Engineer: The target is a bacterial dCMP deaminase, with this sequence: MAEDHRWLRAAVELSRQCPPAREAFSVGAIVVDAHGRELSSGYSRETDEKVHAEESALSKLDRSNPALRGATMYSSMEPCSTRKSRPRSCTQLILDAGIPRVVFALREPPIFVDCEGAERLASAGVTVVELTELADAVRTINQL

The starting minibinder is: VKAPKKRRIYTAKELKIAAPKFKNRAEFRRILAKHERKFRARLARIRRRLGSGRHGRRRRRRLRRRAHARYKRELAEEILAKLAQ

The two are predicted to dock like this:
């Protein structure tokens, strides 16, 4: 619990580095192994105008890394569940990586899309934890 | 003074632009939370009636789209009405 708040706070702080966007949320993501060591991090629009935080973090990892099967993904906002102009949603990328646990601060406000990331992850057997202590910080970062 | 209002379908961009203009941030967040709660309650009812598996997937998707459109319309109507005051 204390470790989850620490990592989630780090993901929220990382989201402050996102390039500005009027029609997208600013999100930070950190993947942590079962021993509390950071495997990767990423943030919205880190490498191009469309990349999501979770997608960027996962792109830096070998999909075969066995540490992923005990990892937690910390994301400042609920991973997206909608396939738009991308082949796979962030929810699907997390499932494909075999990550068993996801922690986030704020459910994605359905302003842009109807997001069911938390529900999809949970029904696939992923442990989903929402820690709302930092939700207002995420709202402020996103001008909400 | 205006003619009868047409119901608009507000884009996400219009709502995002309006958000910073709302002076009372606590009130703005209360309005957001209210409409999100209503939306989530509708989604929960759909899930209870039609489940979460493959059976009924097309019908669930259709009902979700309707609930989402209602959320966006009602949220925009309230935000814009409050901004006009």
């Amino acid at each position: 619990m204390a470790e989850d708040h620490r990592w989630l706070r780090a993901a929220v702080e990382l989201s402050r580095q996102c390039p500005p966007a009027r029609e997208a949320f600013s999100v930070g993501a950190i993947v942590v192994d079962a021993h509390g060591r950071e495997l990767s991090s990423g943030y919205s629009r880190e490498t191009d105008e469309k990349v999501h935080a979770e997608e960027s973090a996962l792109s830096k990892l070998d999909r075969s890394n066995p540490a992923l099967r005990g990892a937690t993904m910390y994301s400042s906002m609920e991973p997206c569940s909608t396939r738009k102009s991308r082949p796979r949603s962030c929810t699907q990328l997390i499932l494909d990586a075999g990550i068993p646990r996801v922690v986030f601060a704020l459910r994605e406000p359905p302003i842009f899309v109807d997001c069911e990331g938390a529900e999809r992850l949970a029904s696939a057997g992923v442990t989903v934890v929402e820690l709302t202590e930092l939700a207002d910080a995420v709202r402020t970062i996103n001008q909400l | 003074v205006k003619a009868p209002k047409k119901r608009r379908i507000y884009t996400a961009k219009e709502l995002k632009i309006a958000a910073p203009k709302f002076k009372n941030r606590a009130e703005f967040r209360r309005i957001l939370a209210k409409h999100e709660r209503k939306f989530r309650a509708r989604l929960a009812r759909i899930r209870r009636r039609l489940g979460s598996g493959r059976h009924g997937r097309r019908r669930r998707r259709r009902l979700r789209r309707r609930a989402h459109a209602r959320y966006k319309r009602e949220l925009a109507e309230e935000i814009l009405a409050k901004l006009a005051q």

Analyst: Every structure and effect we discuss is predicted by a structural model, plausible but never checked by measurement.

Engineer: What happens with Y to R at position 71, in the binder's third helix?

Analyst: That is expected to reduce affinity sharply. The binder's Y71 rests against P110, in a target loop, and with arginine the model finds no reliable placement for the binder. Aromatic rings sit well against proline, so a flexible, charged side chain is probably a poor replacement. The starting design stays.

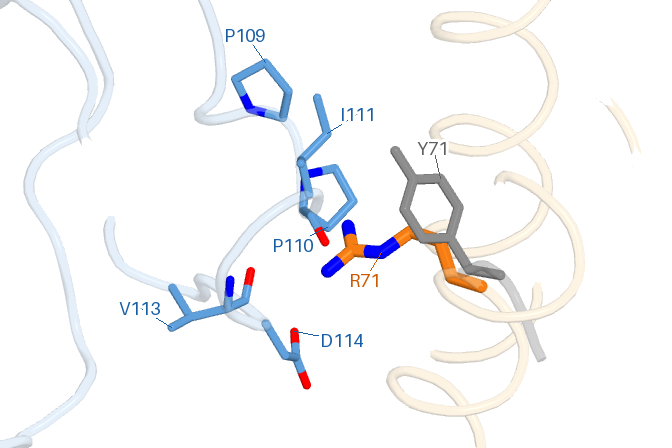
Y to R at position 71, overlaid on the earlier pose near target P110 and I111, with the old side chain gray, the new one orange and target residues blue. Dashes in these pictures mark polar contacts in a single prediction; the text goes by what most predictions agree on, which may be fewer bonds.

Engineer: And R to K at position 29, in the second helix?

Analyst: Affinity is expected to fall. The binder's R29 forms a salt bridge with target D136, lies against R139, and hydrogen bonds to T140 and the backbone of L144. Lysine only grazes D136. It keeps the charge, but apparently cannot stand in for arginine's broad guanidinium group, which can bond in several directions at once. We keep arginine.

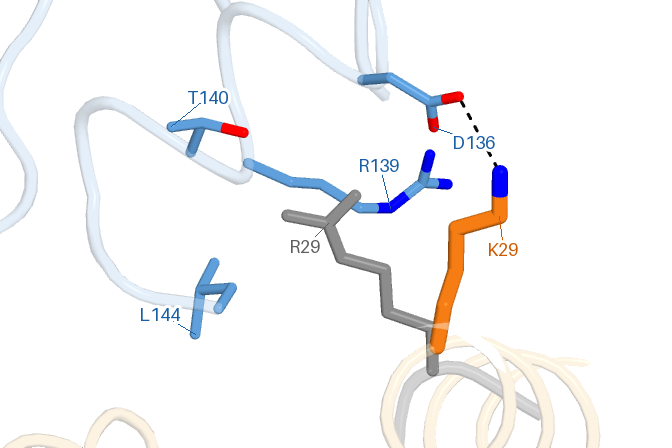
R to K at position 29, with target D136, R139, T140 and L144.

Engineer: What about K to E at position 72, in the third helix?

Analyst: This substitution is expected to reduce affinity, so it is dropped. The binder's K72 brushes target P110 and I111, while glutamate brushes only I111, and the binder's R47 gains a salt bridge with target E116. Those contacts don't explain the decline well, though nearby acids such as the target's D114 might disfavor added negative charge.

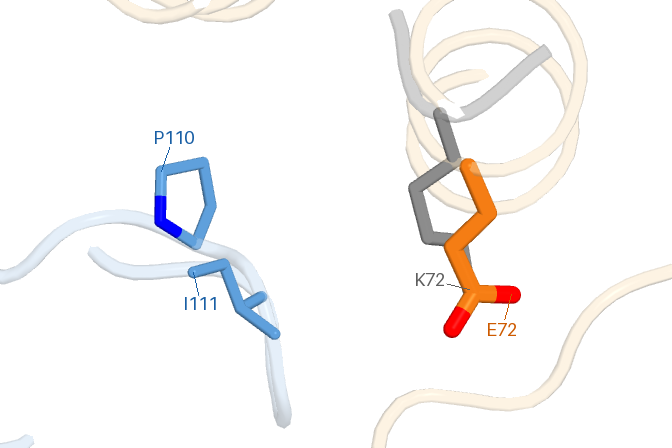
K to E at position 72, beside target P110 and I111.

Engineer: How does E to D at position 36, in the second helix, compare?

Analyst: Affinity is expected to stay about the same. The binder's E36 sits against target P110, and the shorter aspartate only skims P109 and P110. Elsewhere, binder L32 settles against P109 and binder R40 pairs with target E78, while binder K13 loses its salt bridge to target E23 and binder R29 lies close to the like-charged R139. These shifts may offset each other. The starting design remains the best design so far.

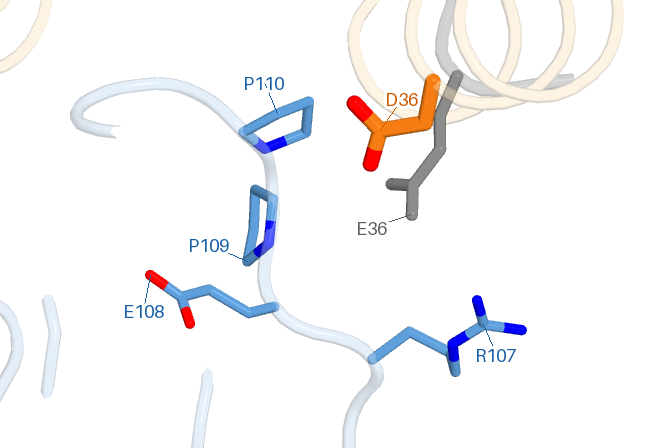
E to D at position 36, with the target loop from R107 to P110.

Engineer: Take A to G at position 12, in the first helix.

Analyst: Glycine is expected to enhance affinity. The binder's A12 presses against the target's hydrophobic I111 and F112, whereas G12 touches them only lightly. Less contact is no obvious advantage, and glycine usually destabilizes a helix, so the reason is unclear. Removing the methyl group may give the loop room to settle. This becomes the best design so far.

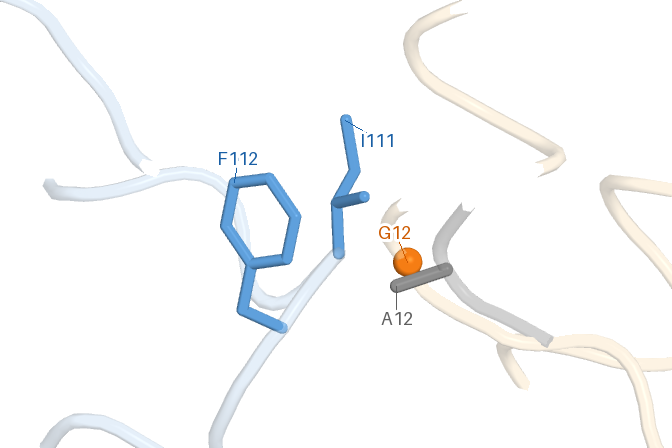
A to G at position 12, next to target I111 and F112.

Engineer: What if that design gets both P to L at position 20 and F to H at position 39?

Analyst: Together they are expected to enhance affinity, and both are carried forward. In the binder's first helix, P20 hardly reaches target Q143, but leucine makes solid contact. In the second, F39 lies against target P110 and D114, and histidine keeps the P110 contact while hydrogen bonding to D114. A polar ring plausibly suits a spot between a proline and an acid.

The gain comes despite the binder losing salt bridges from K13 to target E23 and from R64 to target D114, along with a hydrogen bond from R40 to the backbone of target C115. Since the substitutions arrive together, neither can be given the credit.

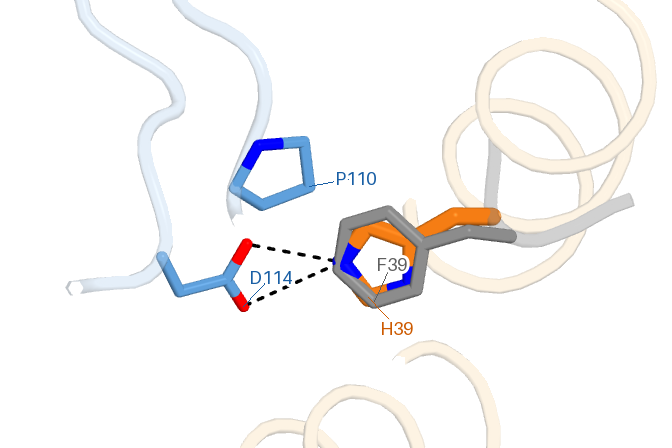
F to H at position 39, with target P110 and D114.

Engineer: What does R to E at position 40, in the second helix, do?

Analyst: A large loss of affinity is expected. The binder's R40 lies against the target's R107 despite their shared positive charge, yet with glutamate no dependable complex emerges. Simple charge pairing would suggest the opposite. Arginines can stack together, and the surrounding target surface is rich in acids, so the wider setting may matter more than the nearest charge. R40 stays.

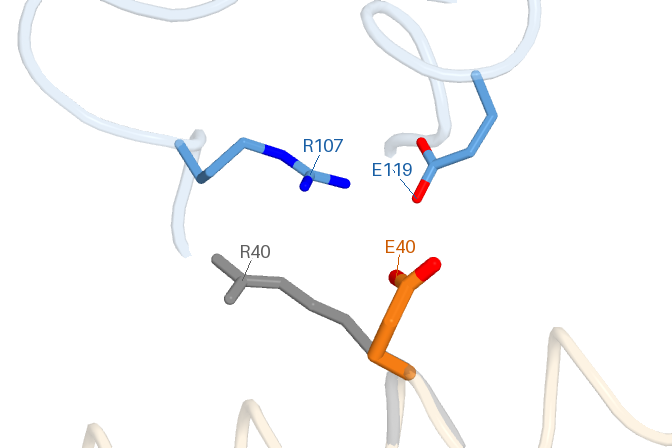
R to E at position 40, overlaid on the earlier pose with target R107 and E119.

Engineer: And H to K at position 39?

Analyst: Lysine is expected to reduce affinity greatly, and we keep histidine. The binder's H39 rests on target P110 and hydrogen bonds to D114, while K39 holds no consistent contact and the binder adopts a different pose. Both phenylalanine and histidine fit here, which suggests that a ring against the proline matters more than a positive charge near the acid.

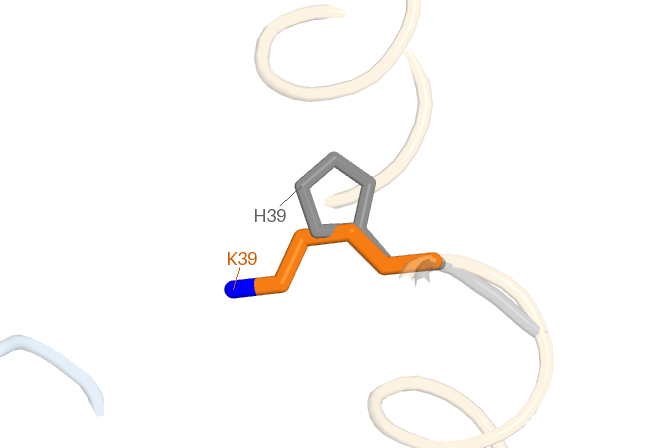
H to K at position 39, with the old binder overlaid on the new pose and no target residue near enough to draw.

Engineer: How about R to E at position 29?

Analyst: Expected affinity drops steeply. The binder's R29 ties together target D136, T140 and the L144 backbone, and with glutamate the model cannot settle on a binding arrangement. An acid would probably repel D136 and cannot donate those hydrogen bonds. Alongside the milder loss with lysine, this suggests that both charge and shape count. Arginine is retained.

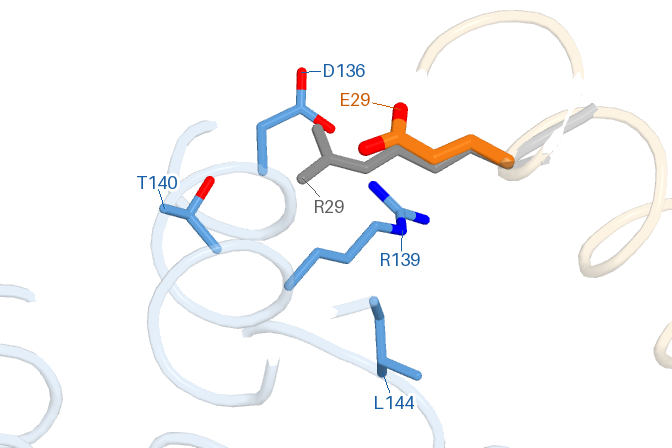
R to E at position 29, overlaid on the earlier pose with target D136, R139, T140 and L144.

Engineer: What comes of K to I at position 16, in the first helix?

Analyst: It is expected to reduce affinity. The binder's K16 lies against target F112, and isoleucine contacts both F112 and I111. The added hydrophobic contact looks attractive, so the contacts alone don't account for the result. Perhaps this spot prefers a slender, flexible chain with a polar tip. Lysine stays.

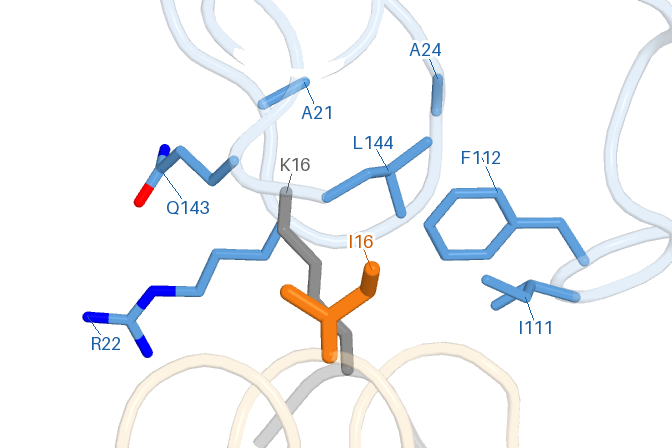
K to I at position 16, with target residues including R22, I111, F112 and Q143.

Engineer: Consider R to L at position 47, in the second helix.

Analyst: Weaker binding is expected, so it is not adopted. The binder's R47 forms a salt bridge with target E116 and leans on E119, while leucine has no lasting contact. Binder L43 also loses its contact with E116. The salt bridges from binder K13 to target E23 and from binder R64 to target D114 return, but seemingly don't compensate. This acidic patch likely needs a long, positive side chain.

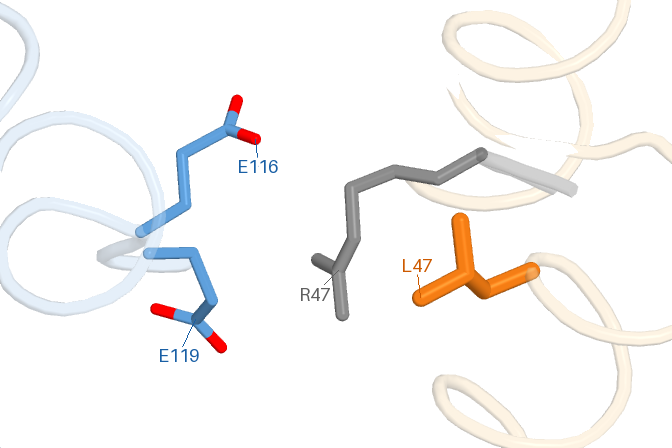
R to L at position 47, with target E116 and E119.

Engineer: What about L to D at position 32 together with E to Q at position 36, both in the second helix?

Analyst: The pair is expected to reduce affinity severely, and neither is kept. The binder's L32 lightly touches target P109, I111 and L144, and its E36 sits against P109 and P110. After the substitutions, the binder's position is too uncertain to assign contacts. Aspartate among those nonpolar residues is a plausible cause, but this design cannot separate its effect from glutamine's.

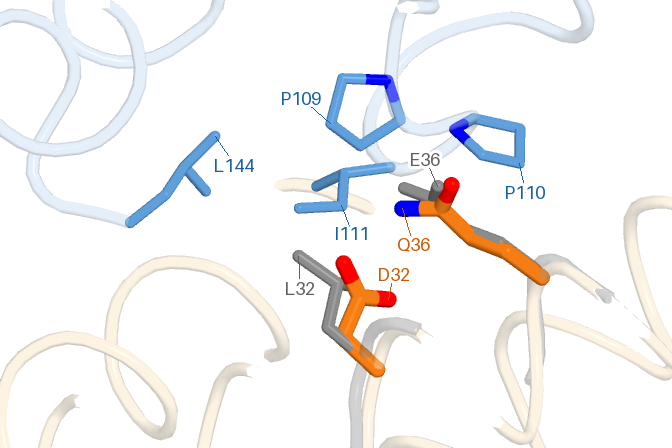
L to D at position 32 and E to Q at position 36, overlaid on the earlier pose with target P109, P110, I111 and L144.

Engineer: And R to S at position 64, in the third helix?

Analyst: Serine is expected to cost a great deal of affinity. The binder's R64 makes a salt bridge with target E116, and the serine design has no trustworthy pose. A short, neutral side chain presumably can neither reach the acid nor balance its charge. The best design so far is unchanged.

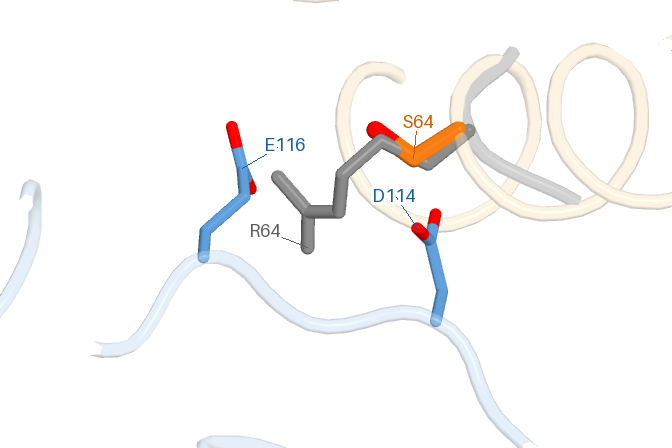
R to S at position 64, overlaid on the earlier pose with target D114 and E116.

Engineer: Suppose we combine K to Y at position 16 with H to M at position 68, in the third helix.

Analyst: That combination is expected to reduce affinity heavily, and it is set aside. The binder's K16 contacts target F112, while its H68 hydrogen bonds to the backbone of target P110 and nestles against P110, V113 and D114. With both replaced, no convincing complex forms in the model. Methionine cannot donate that hydrogen bond and tyrosine may crowd its neighbors, so either or both could be responsible.

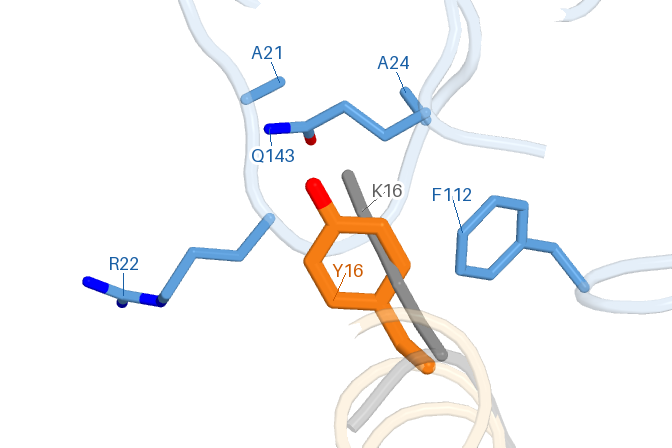
K to Y at position 16, overlaid on the earlier pose with target residues including R22, F112 and Q143.

Engineer: What does L to E at position 32 do alone?

Analyst: Affinity is expected to fall a long way. The binder's L32 makes only light contact with target P109, I111 and L144, yet glutamate leaves the pose unresolved. Placing a charge in that nonpolar setting is probably costly, so a light contact need not mean a tolerant position. This also adds to the suspicion about the earlier aspartate, without proving it. Leucine stays.

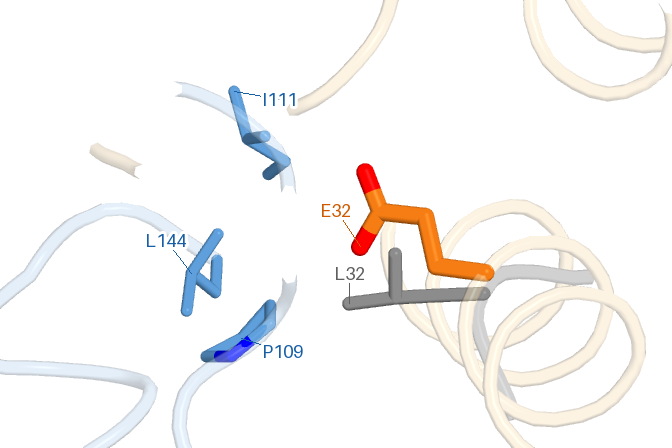
L to E at position 32, overlaid on the earlier pose with target P109, I111 and L144.

Engineer: How does R to P at position 40 fare?

Analyst: It is expected to reduce affinity drastically and is not kept. The binder's R40 lies along target R107, and with proline the model cannot place the binder with any certainty. Proline may distort the second helix. But helix-friendly glutamate also does very poorly here, so losing arginine itself could be the shared cause.

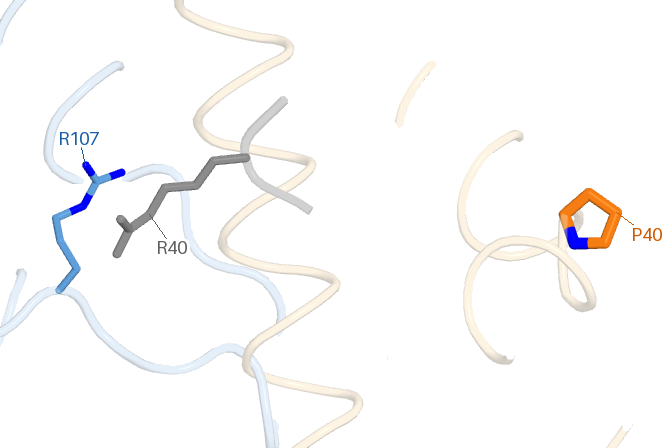
R to P at position 40, overlaid on the earlier pose with target R107.

Engineer: And Y to F at position 71?

Analyst: This one is expected to enhance affinity, making it the best design so far. The binder's F71 rests against target P110 just as tyrosine does, while binder E36 loses its contact with that proline. The contacts don't show why it helps. Given the arginine result, I infer that the ring is what matters, and that a polar hydroxyl is unwelcome in this nonpolar spot.

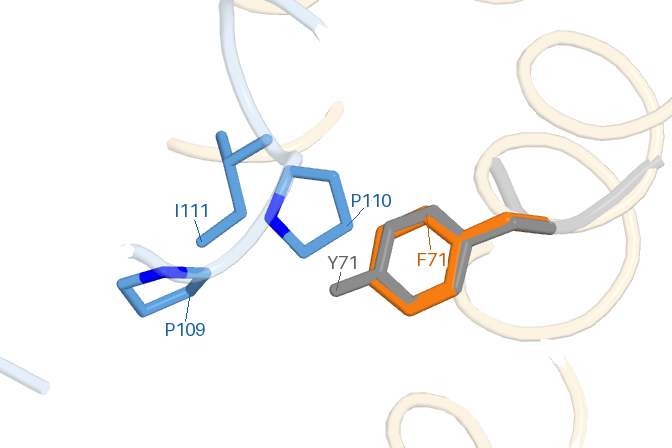
Y to F at position 71, with target P109, P110 and I111.

Engineer: What about K to Y at position 16 by itself?

Analyst: A major reduction in affinity is expected, so lysine remains. In the best design so far, the binder's K16 lies against target F112 and Q143 and hydrogen bonds to the backbone of N142. Tyrosine leaves no credible pose. Like isoleucine, it may lack the flexible reach this site favors. It could be enough to explain the earlier pairing's loss, which leaves the effect of methionine at position 68 unknown.

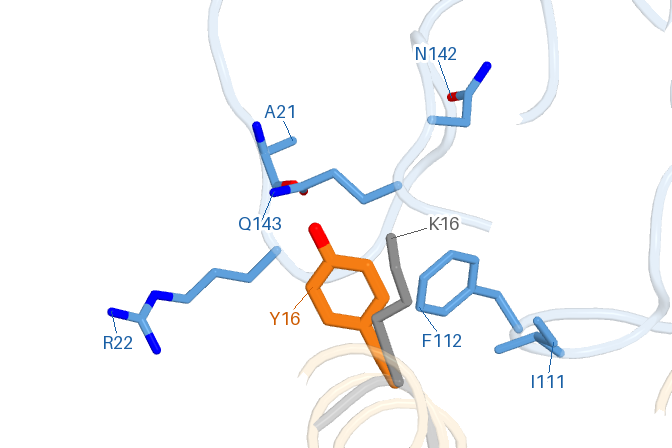
K to Y at position 16, overlaid on the earlier pose with target residues including F112, N142 and Q143.

Engineer: Which design is best overall?

Analyst: The one carrying A to G at position 12, P to L at position 20, F to H at position 39 and Y to F at position 71. It is expected to bind far more strongly than the start, and its interface is modelled with confidence. Its sequence is: VKAPKKRRIYTGKELKIAALKFKNRAEFRRILAKHERKHRARLARIRRRLGSGRHGRRRRRRLRRRAHARFKRELAEEILAKLAQ

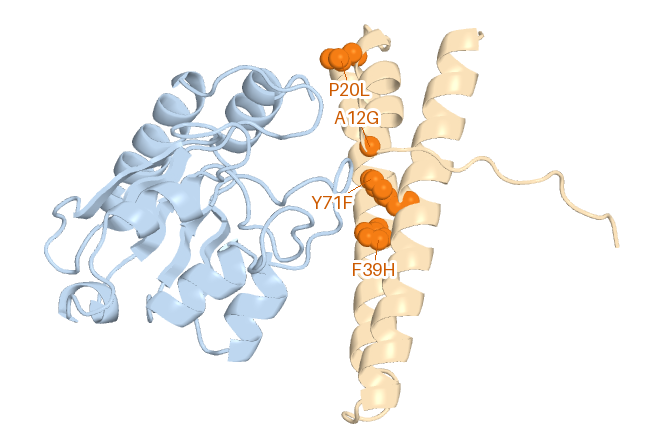
The whole final complex, with the target pale blue, the binder pale orange and side chains that differ from the start as orange spheres.

Engineer: So what does this target want from a binder?

Analyst: Around the target loop from P109 to D114, the predictions favor rings and nonpolar side chains. The binder's F71, H39 and H68 gather around P110, with the histidines also supplying hydrogen bonds, while L32 meets P109 and L15 meets I111. Glycine is preferred to alanine at binder position 12.

Toward the target's C-terminal end, they favor arginine at binder position 29 for D136, T140 and L144, and flexible lysine at 16 for F112 and the N142 backbone. Binder L20 adds contact with Q143, though its separate contribution is unknown. They also favor long, positive arginines at binder positions 47 and 64 for the target's E116, and arginine at 40 even beside R107.

They argue against acids at binder positions 29, 32, 40 and 72, proline at 40, isoleucine or tyrosine at 16, replacing the rings at 39 or 71 with positively charged chains, and shortening the arginines that reach E116.